Q: The target is a multi-ubiquitin domain-containing protein from Bacillota, and the binder is a nanobody.

Target sequence: MEQNFKKVYVGVELEVSPEGKVRPVSITYVDGITYEVDRVRQVTRAHATKVVGTGIRYSIVVKGKDTFLFEDEGKWFVEGHAEN

Starting nanobody: EVQLVESGGGVVQPGGSLRLSCAASGFTFSSYGMYWYRQAAGIERELIAAISPDGNTYYVDSVKGRFTISRDNSENTMYLQMNSLRAEDTGLYYCARRLGPGRRRRLILGGLGSWGQGTLVTVSS

Structure prediction before any mutation:
Amino acid sequence: MEQNFKKVYVGVELEVSPEGKVRPVSITYVDGITYEVDRVRQVTRAHATKVVGTGIRYSIVVKGKDTFLFEDEGKWFVEGHAEN
Amino acid sequence: EVQLVESGGGVVQPGGSLRLSCAASGFTFSSYGMYWYRQAAGIERELIAAISPDGNTYYVDSVKGRFTISRDNSENTMYLQMNSLRAEDTGLYYCARRLGPGRRRRLILGGLGSWGQGTLVTVSS
């Protein structure tokens, strides 16, 4: 059963290597609260099956909880519920 | 006073090249990550490239391989070399500085503090 989600845009701090690799190290919500990314488990190019795109999904751990962080053309977001 | 002044915009044919400059003053340039954004008509400003204080670079996919960001800390200037320009690259190009000083290999996306006035790039045949 599929669930709808909305994009919740966040600020991010990235570690960027001389080789151009990026690793998210923290996320900051619009209220100004910053959460450290404890671990990046997996990086997957998120396909846009109905739209041509280049988005990336990061499987991350924040405060001990598994979470998805998405990036598409420099915009970073997490999943939010459509009803809050 | 923090000032960022973009220059180098103009009209160019598809496939052409332009080099943008961002002259910075009023802060210790070498301590800040610097950013290029662009804004097409009717669209929000979008990040296209960033460079950390120590020169590590970040590009969005749509410009990767075509655009090169660089900085010269001795001249307090950031550059954007734009090659293989396309009609969709048309827009107002802004340089930006983060609100506070950055860390060496780090870039913070979102929450930017200071902007230039922009320089217009038009790609048309």
């Amino acid at each position: 059963m599929e669930q709808n989600f909305k994009k919740v845009y966040v600020g991010v701090e990235l570690e960027v290597s001389p080789e151009g690799k990026v690793r998210p190290v923290s996320i900051t919500y619009v209220d100004g609260i910053t959460y450290e990314v404890d671990r990046v488990r997996q990086v997957t190019r998120a396909h846009a099956t109905k739209v041509v795109g280049t988005g990336i999904r990061y499987s991350i751990v924040v405060k001990g909880k598994d979470t998805f962080l998405f990036e598409d053309e420099g915009k970073w977001f997490v999943e939010g519920h459509a009803e809050n | 006073e923090v000032q960022l002044v973009e220059s180098g915009g103009g009209v160019v044919q598809p496939g052409g090249s332009l080099r943008l400059s961002c002259a910075a003053s009023g802060f210790t340039f070498s301590s800040y990550g610097m950013y290029w954004y662009r804004q097409a008509a009717g669209i929000e400003r979008e990040l296209i490239a960033a460079i950390s204080p120590d020169g590590n670079t970040y590009y969005v996919d749509s410009v990767k391989g075509r655009f090169t960001i660089s900085r010269d800390n001795s001249e307090n200037t950031m550059y954007l070399q734009m090659n293989s320009l396309r009609a969709e690259d048309t827009g107002l190009y802004y340089c930006a500085r983060r609100l506070g000083p950055g860390r060496r290999r780090r870039l913070i996306l979102g929450g930017l503090g200071s902007w230039g006035q922009g320089t217009l790039v038009t790609v048309s045949s």

Where do they meet?

A: Mainly along the target strand from Gly11 to Ser17. The nanobody's CDR3 pairs with it backbone to backbone, while CDR2 and the framework also reach target residues such as Val22, Glu71 and Glu73. Numbering is sequential along each chain. All structures and binding effects here are computed and would need confirming by experiment.

Q: Leu109 in CDR3 shares a backbone hydrogen bond with target Val12 and rests against Val12, Leu14 and Trp76. What does Leu109→Val do to engagement?

A: Engagement is probably much weaker, so the start remains the working design. No reliable binding pose emerges; valine may be too short for this hydrophobic patch.

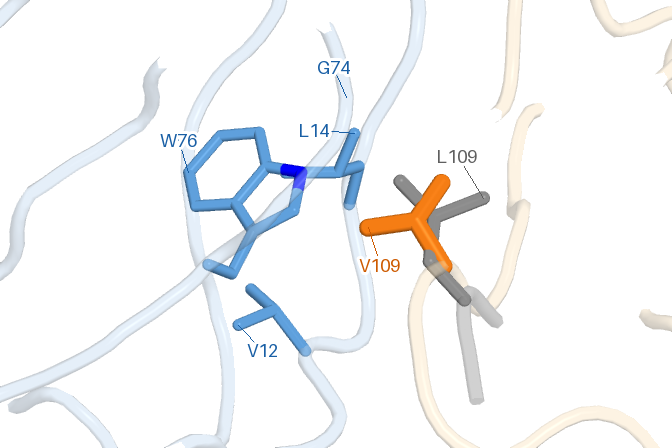
Leu109→Val, with the old side chain gray, the new one orange, and target Val12, Leu14 and Trp76 blue. Here and below, any dashes link polar atoms that lie close in one sampled model; only those that persist from model to model count as bonds in the text.

Q: Tyr58 in CDR2 touches target Leu14 and Val22 and hydrogen-bonds to Glu71; Arg103 in CDR3 forms a salt bridge with target Glu13. What should Tyr58→Arg with Arg103→Gly do to binding strength?

A: Probably weaken it greatly. The nanobody cannot be placed with confidence, and losing either the ring or the salt bridge could be responsible.

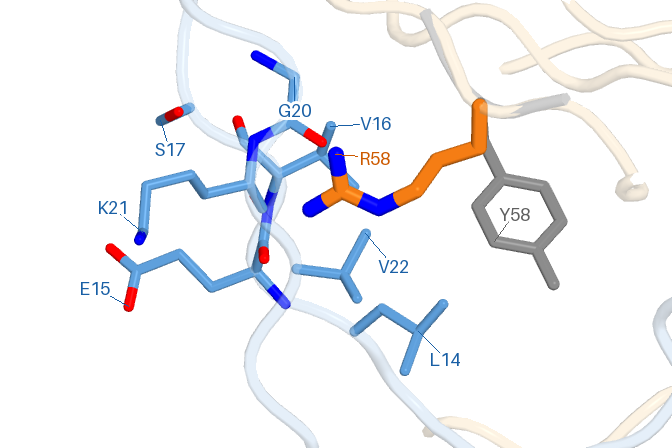
Tyr58→Arg, laid onto the earlier pose near target Leu14, Val16 and Val22.

Q: Leu107 in CDR3 pairs with the backbone of target Leu14 and leans on Val16. What is the net effect of Leu107→Ile?

A: A large predicted gain, making this the working design. Isoleucine keeps the same contacts, so they do not explain it, though its β-branched shape may favor a strand conformation. Elsewhere, binder Asn56 loses contact with target Ser17 and Pro18.

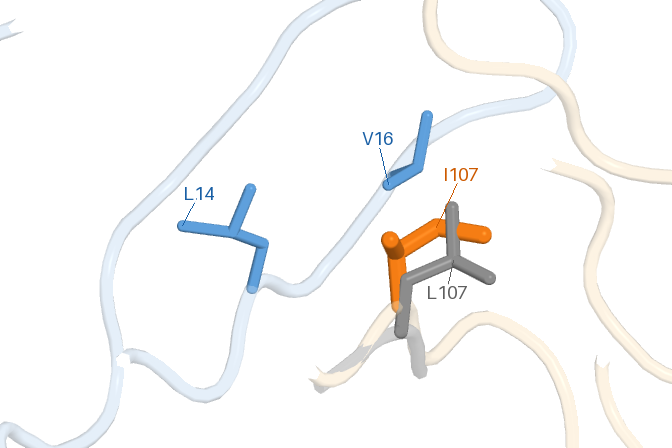
Leu107→Ile beside target Leu14 and Val16.

Q: Thr57 in CDR2 grazes target Val16; Arg105 in CDR3 bonds to that residue's backbone and touches target Pro18. How does Thr57→Asn with Arg105→Lys alter recognition?

A: Predicted recognition is about the same, and neither mutation is kept. Lys105 retains the backbone bond without the Pro18 contact, Asn57 only brushes the target, and binder Asn56 regains its lost contacts.

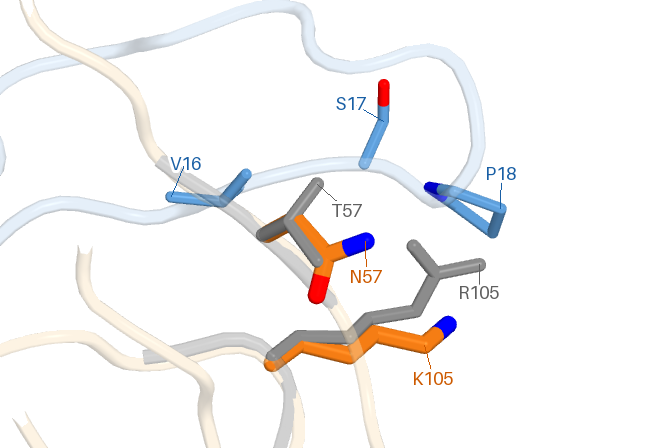
Thr57→Asn and Arg105→Lys near target Val16, Ser17 and Pro18.

Q: Predict the consequence of Leu109→Ser, replacing the leucine that lies against target Val12, Leu14 and Trp76.

A: Probably far weaker engagement, with no dependable pose. Small, polar serine would likely leave that patch uncovered.

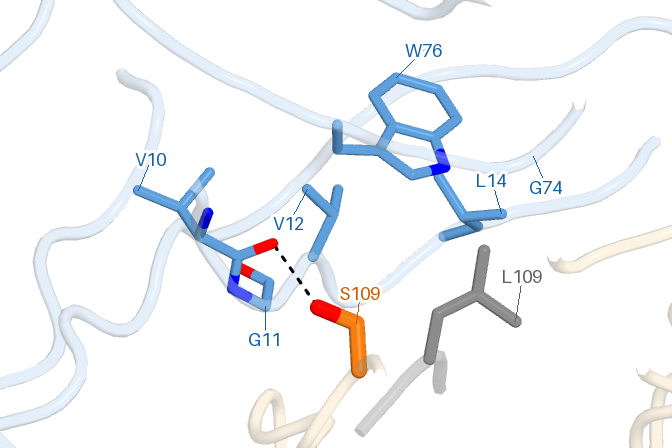
Leu109→Ser with target Val12, Leu14 and Trp76.

Q: Binder Tyr58 now touches and hydrogen-bonds to target Trp76, besides its earlier partners. What would you expect from Tyr58→Arg alone?

A: Probably much weaker binding, even with binder Arg103 intact. The pose is uncertain, but arginine seems a poor substitute for a ring that covers hydrophobic residues and presents a hydroxyl.

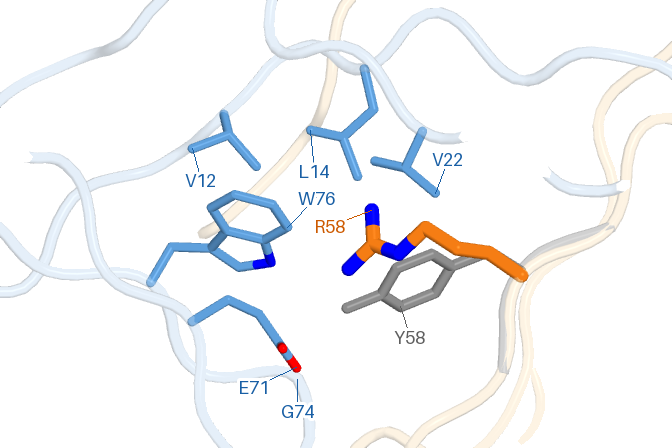
Tyr58→Arg, overlaid on the earlier pose near target Leu14, Val22, Glu71 and Trp76.

Q: What is the net effect of Arg105→Ile, where the arginine meets target Val16 and Pro18?

A: A large predicted loss, with no well-defined complex. The β-branching that may help at binder position 107 does not appear to suit this spot.

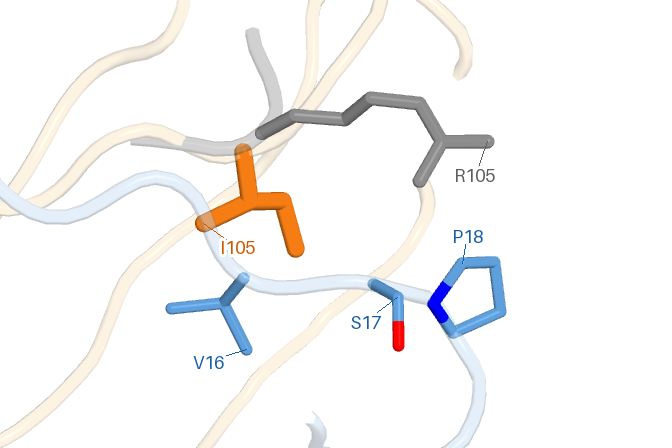
Arg105→Ile beside target Val16, Ser17 and Pro18.

Q: How does Arg105→Leu, replacing the same arginine, alter recognition?

A: It worsens sharply in the prediction, again without a trustworthy pose. Leucine is not β-branched, so hydrophobic bulk may be the shared problem.

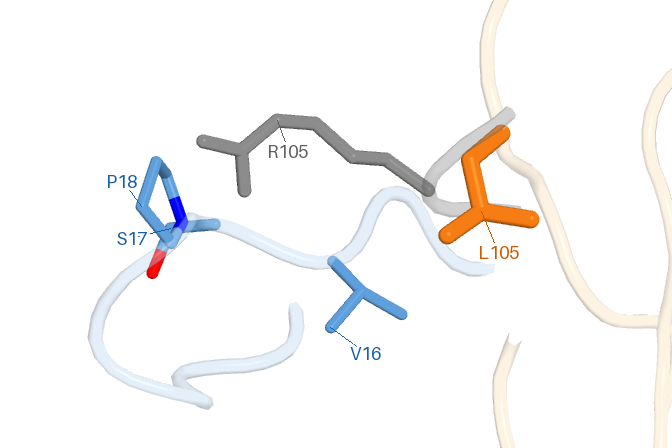
Arg105→Leu beside target Val16, Ser17 and Pro18.

Q: Arg106 in CDR3 lies against target Glu13 and Glu15, forming salt bridges with both. Predict engagement for Arg106→Lys together with Arg105→His, next to target Pro18.

A: Probably much weaker, with no clear placement. Lysine keeps the charge but lacks arginine's broad hydrogen-bonding tip; histidine could equally be responsible.

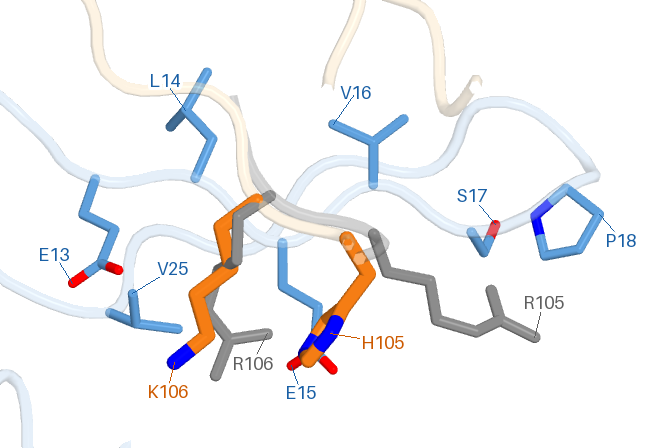
Arg105→His and Arg106→Lys near target Glu13, Glu15, Val16 and Pro18.

Q: With Ile107 in the binder, what should Leu109→Val do to binding at target Val12, Leu14 and Trp76?

A: Probably weaken it severely, as before. No convincing pose appears, suggesting that Ile107 cannot compensate for the shorter side chain.

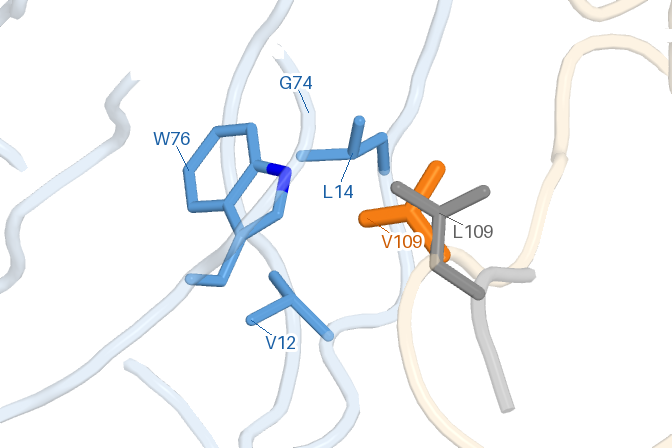
Leu109→Val with target Val12, Leu14, Gly74 and Trp76.

Q: Binder Arg105 touches target Pro18, and binder Ile107 touches target Val16. What is the net effect of Arg105→Gly with Ile107→Val?

A: A predicted gain, and both enter the working design. Their backbone bonds persist, Val107 still meets target Val16, and binder Asn56 recovers target Ser17 and Pro18, which Gly105 does not touch. Glycine may ease the loop's bend while valine preserves β-branching, but neither can be credited alone.

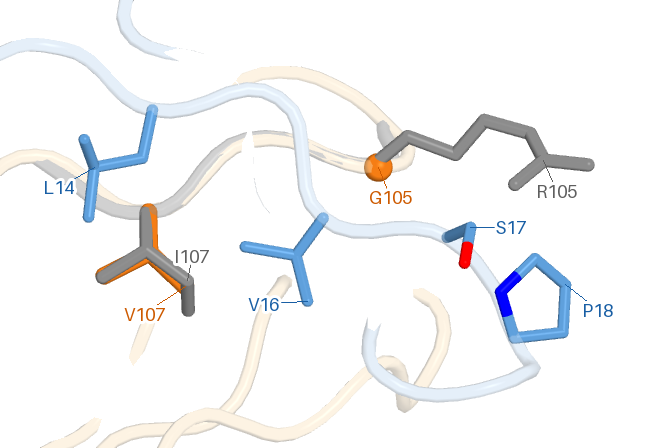
Arg105→Gly and Ile107→Val along target Leu14, Val16 and Pro18.

Q: Binder Arg106 still covers target Glu13 and Glu15, now with a salt bridge to Glu13 only. How does Arg106→Asn alter recognition?

A: Modelled recognition becomes far worse, and the pose is unresolved. Short, neutral asparagine presumably lacks both the reach and the charge for these glutamates.

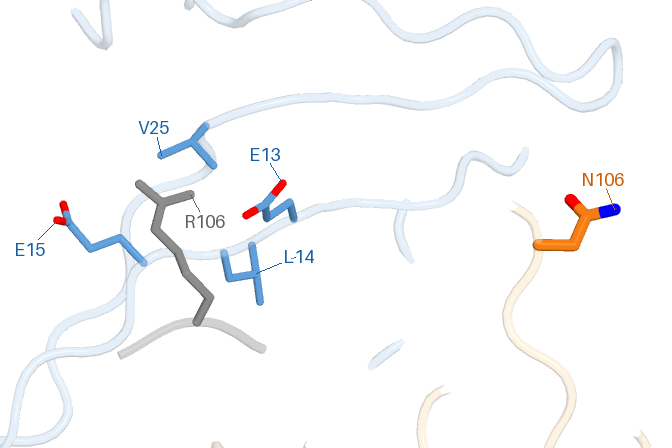
Arg106→Asn, laid onto the earlier pose near target Glu13, Glu15 and Val25.

Q: Asn56 in CDR2 hydrogen-bonds to the backbone of target Val16 and contacts Val16, Ser17 and Pro18. What follows for engagement from Asn56→Leu?

A: Probably little change, so asparagine stays. Leucine loses the hydrogen bond but touches target Val16 and Pro18, while framework Glu46 gains a salt bridge to target Lys75. These changes may offset one another.

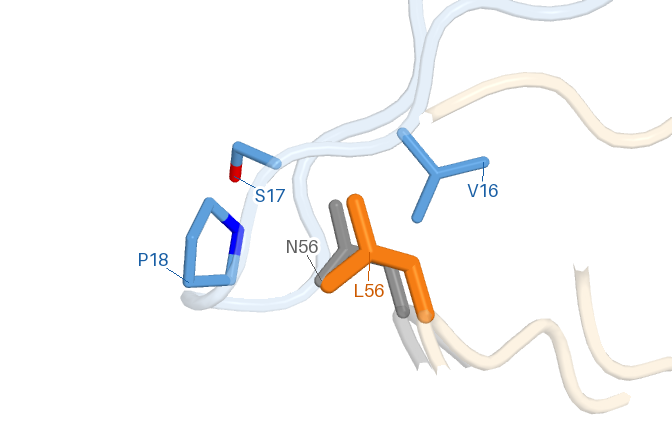
Asn56→Leu beside target Val16, Ser17 and Pro18.

Q: Binder Val107 pairs with target Leu14 and sits against Val16. What would Val107→Pro do to binding strength?

A: Probably reduce it greatly, leaving no credible pose. Proline has no backbone amide hydrogen and restricts the chain's shape, which likely disrupts strand pairing.

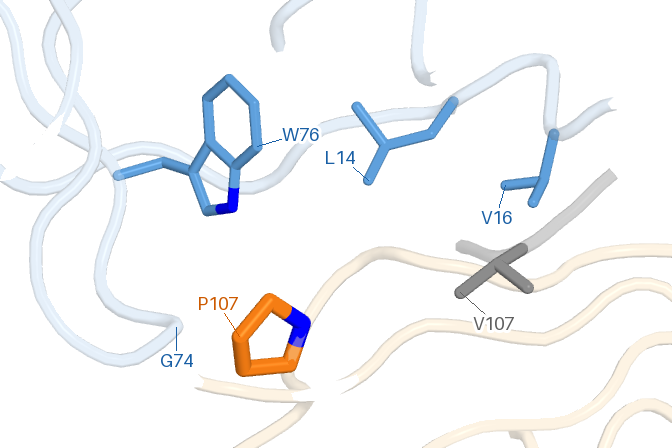
Val107→Pro, overlaid on the earlier pose near target Leu14, Val16 and Trp76.

Q: Binder Gly105 makes just its backbone bond to target Val16. What is the net effect of Gly105→Leu?

A: A large computed loss, with the placement uncertain. Arginine, lysine and glycine have all been accommodated here, which suggests that branched hydrophobic bulk is the trouble more than size alone.

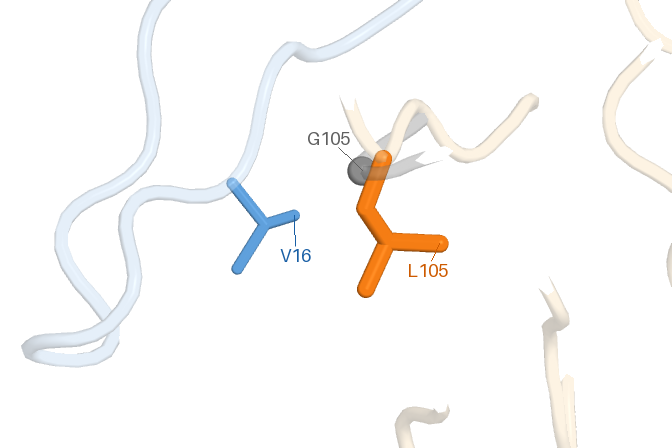
Gly105→Leu beside target Val16.

Q: How does Arg106→Phe, replacing the arginine over target Glu13 and Glu15, alter recognition?

A: It is predicted to deteriorate badly, and no firm pose results. A nonpolar ring supplies bulk but no salt bridge, and probably sits poorly between acidic side chains.

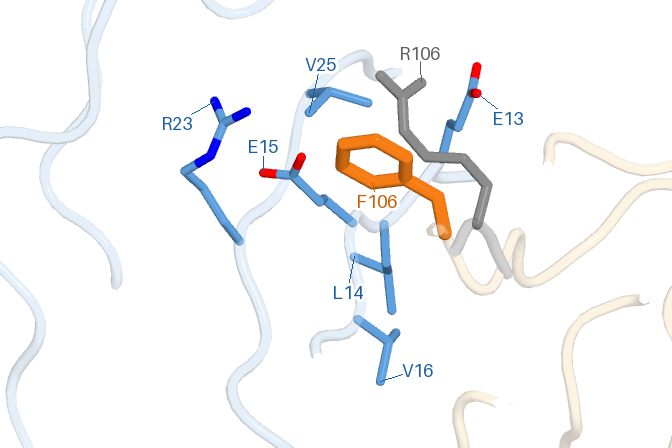
Arg106→Phe, laid onto the earlier pose near target Glu13, Glu15 and Val25.

Q: Gly110 in CDR3 has no consistent contact with the target. Predict the consequence of Gly110→Met.

A: Probably stronger engagement, and this becomes the working design. Methionine reaches target Gly11 and Thr28, while binder Arg106 picks up target Val25. The flexible side chain plausibly extends the packed surface, although framework Asp61 now lies near the like charge of target Glu71.

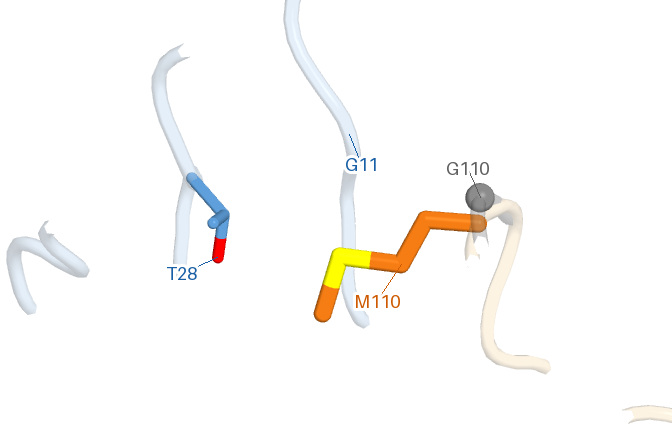
Gly110→Met with target Gly11 and Thr28.

Q: What would you expect of Leu109→Asp, at the leucine covering target Val12, Leu14 and Trp76?

A: Probably far weaker binding, with no reliable arrangement. Burying a negative charge against those hydrophobic residues is likely costly.

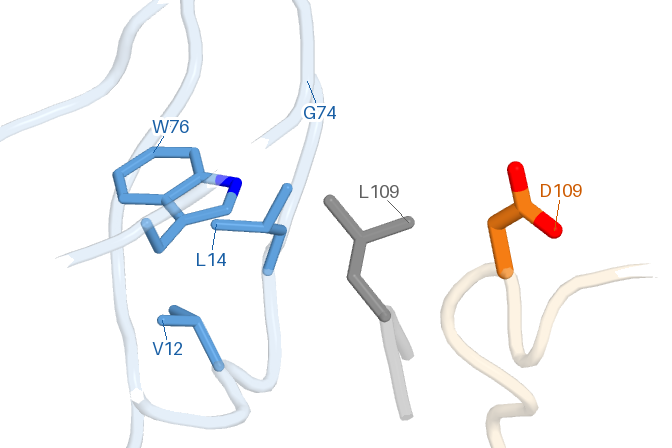
Leu109→Asp with target Val12, Leu14 and Trp76.

Q: Binder Arg106 now spans target Glu13, Glu15 and Val25, keeping its salt bridge to Glu13. What is the net effect of Arg106→Tyr?

A: A large predicted loss, with the pose in doubt. Tyrosine's hydroxyl apparently cannot stand in for arginine's charged group.

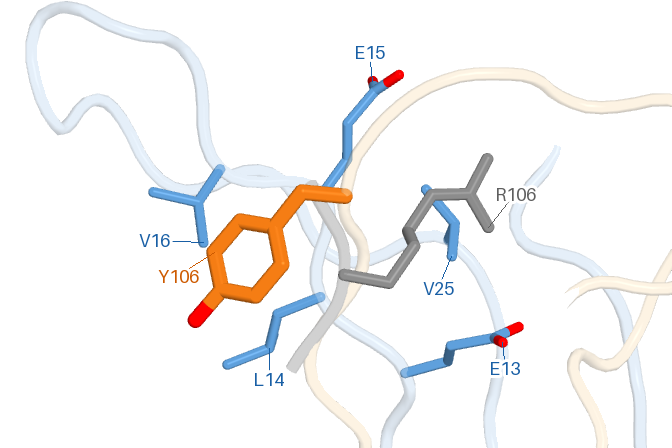
Arg106→Tyr near target Glu13, Glu15 and Val25.

Q: Which design comes out best overall?

A: The one carrying Arg105→Gly, Leu107→Val and Gly110→Met relative to the start. It is predicted to bind far better, with a confidently modelled interface.

Its sequence: EVQLVESGGGVVQPGGSLRLSCAASGFTFSSYGMYWYRQAAGIERELIAAISPDGNTYYVDSVKGRFTISRDNSENTMYLQMNSLRAEDTGLYYCARRLGPGRRGRVILMGLGSWGQGTLVTVSS

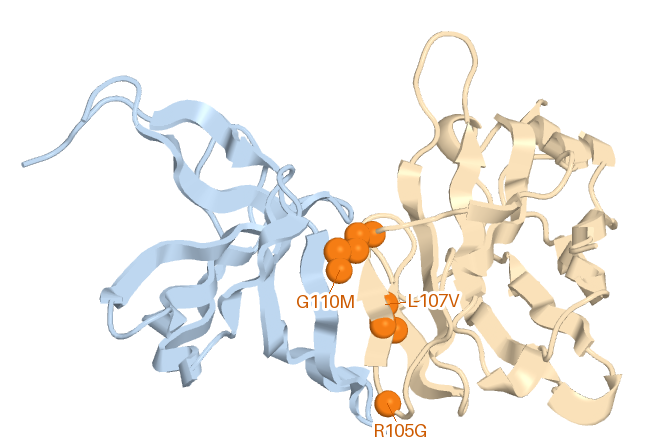
The whole final complex, with the target pale blue, the binder pale orange, and side chains that differ from the start as orange spheres.

Q: What does this target want from a binder?

A: The predictions favor a CDR3 that lies alongside the target strand, with binder positions 105, 107 and 109 hydrogen-bonding to the backbones of target Val16, Leu14 and Val12. Within that stretch they favor β-branched valine or isoleucine at 107, leucine at 109 for the hydrophobic patch, and arginine at 106 facing the glutamates. Glycine suits 105, at least alongside Val107, and methionine at 110 adds packing. In CDR2, tyrosine at 58 supplies both a ring and hydrogen bonds, while 56 accepts asparagine or leucine.

On the binder, the predictions argue against isoleucine or leucine at 105, neutral replacements at 106, proline at 107, shorter or polar residues at 109, and arginine at 58.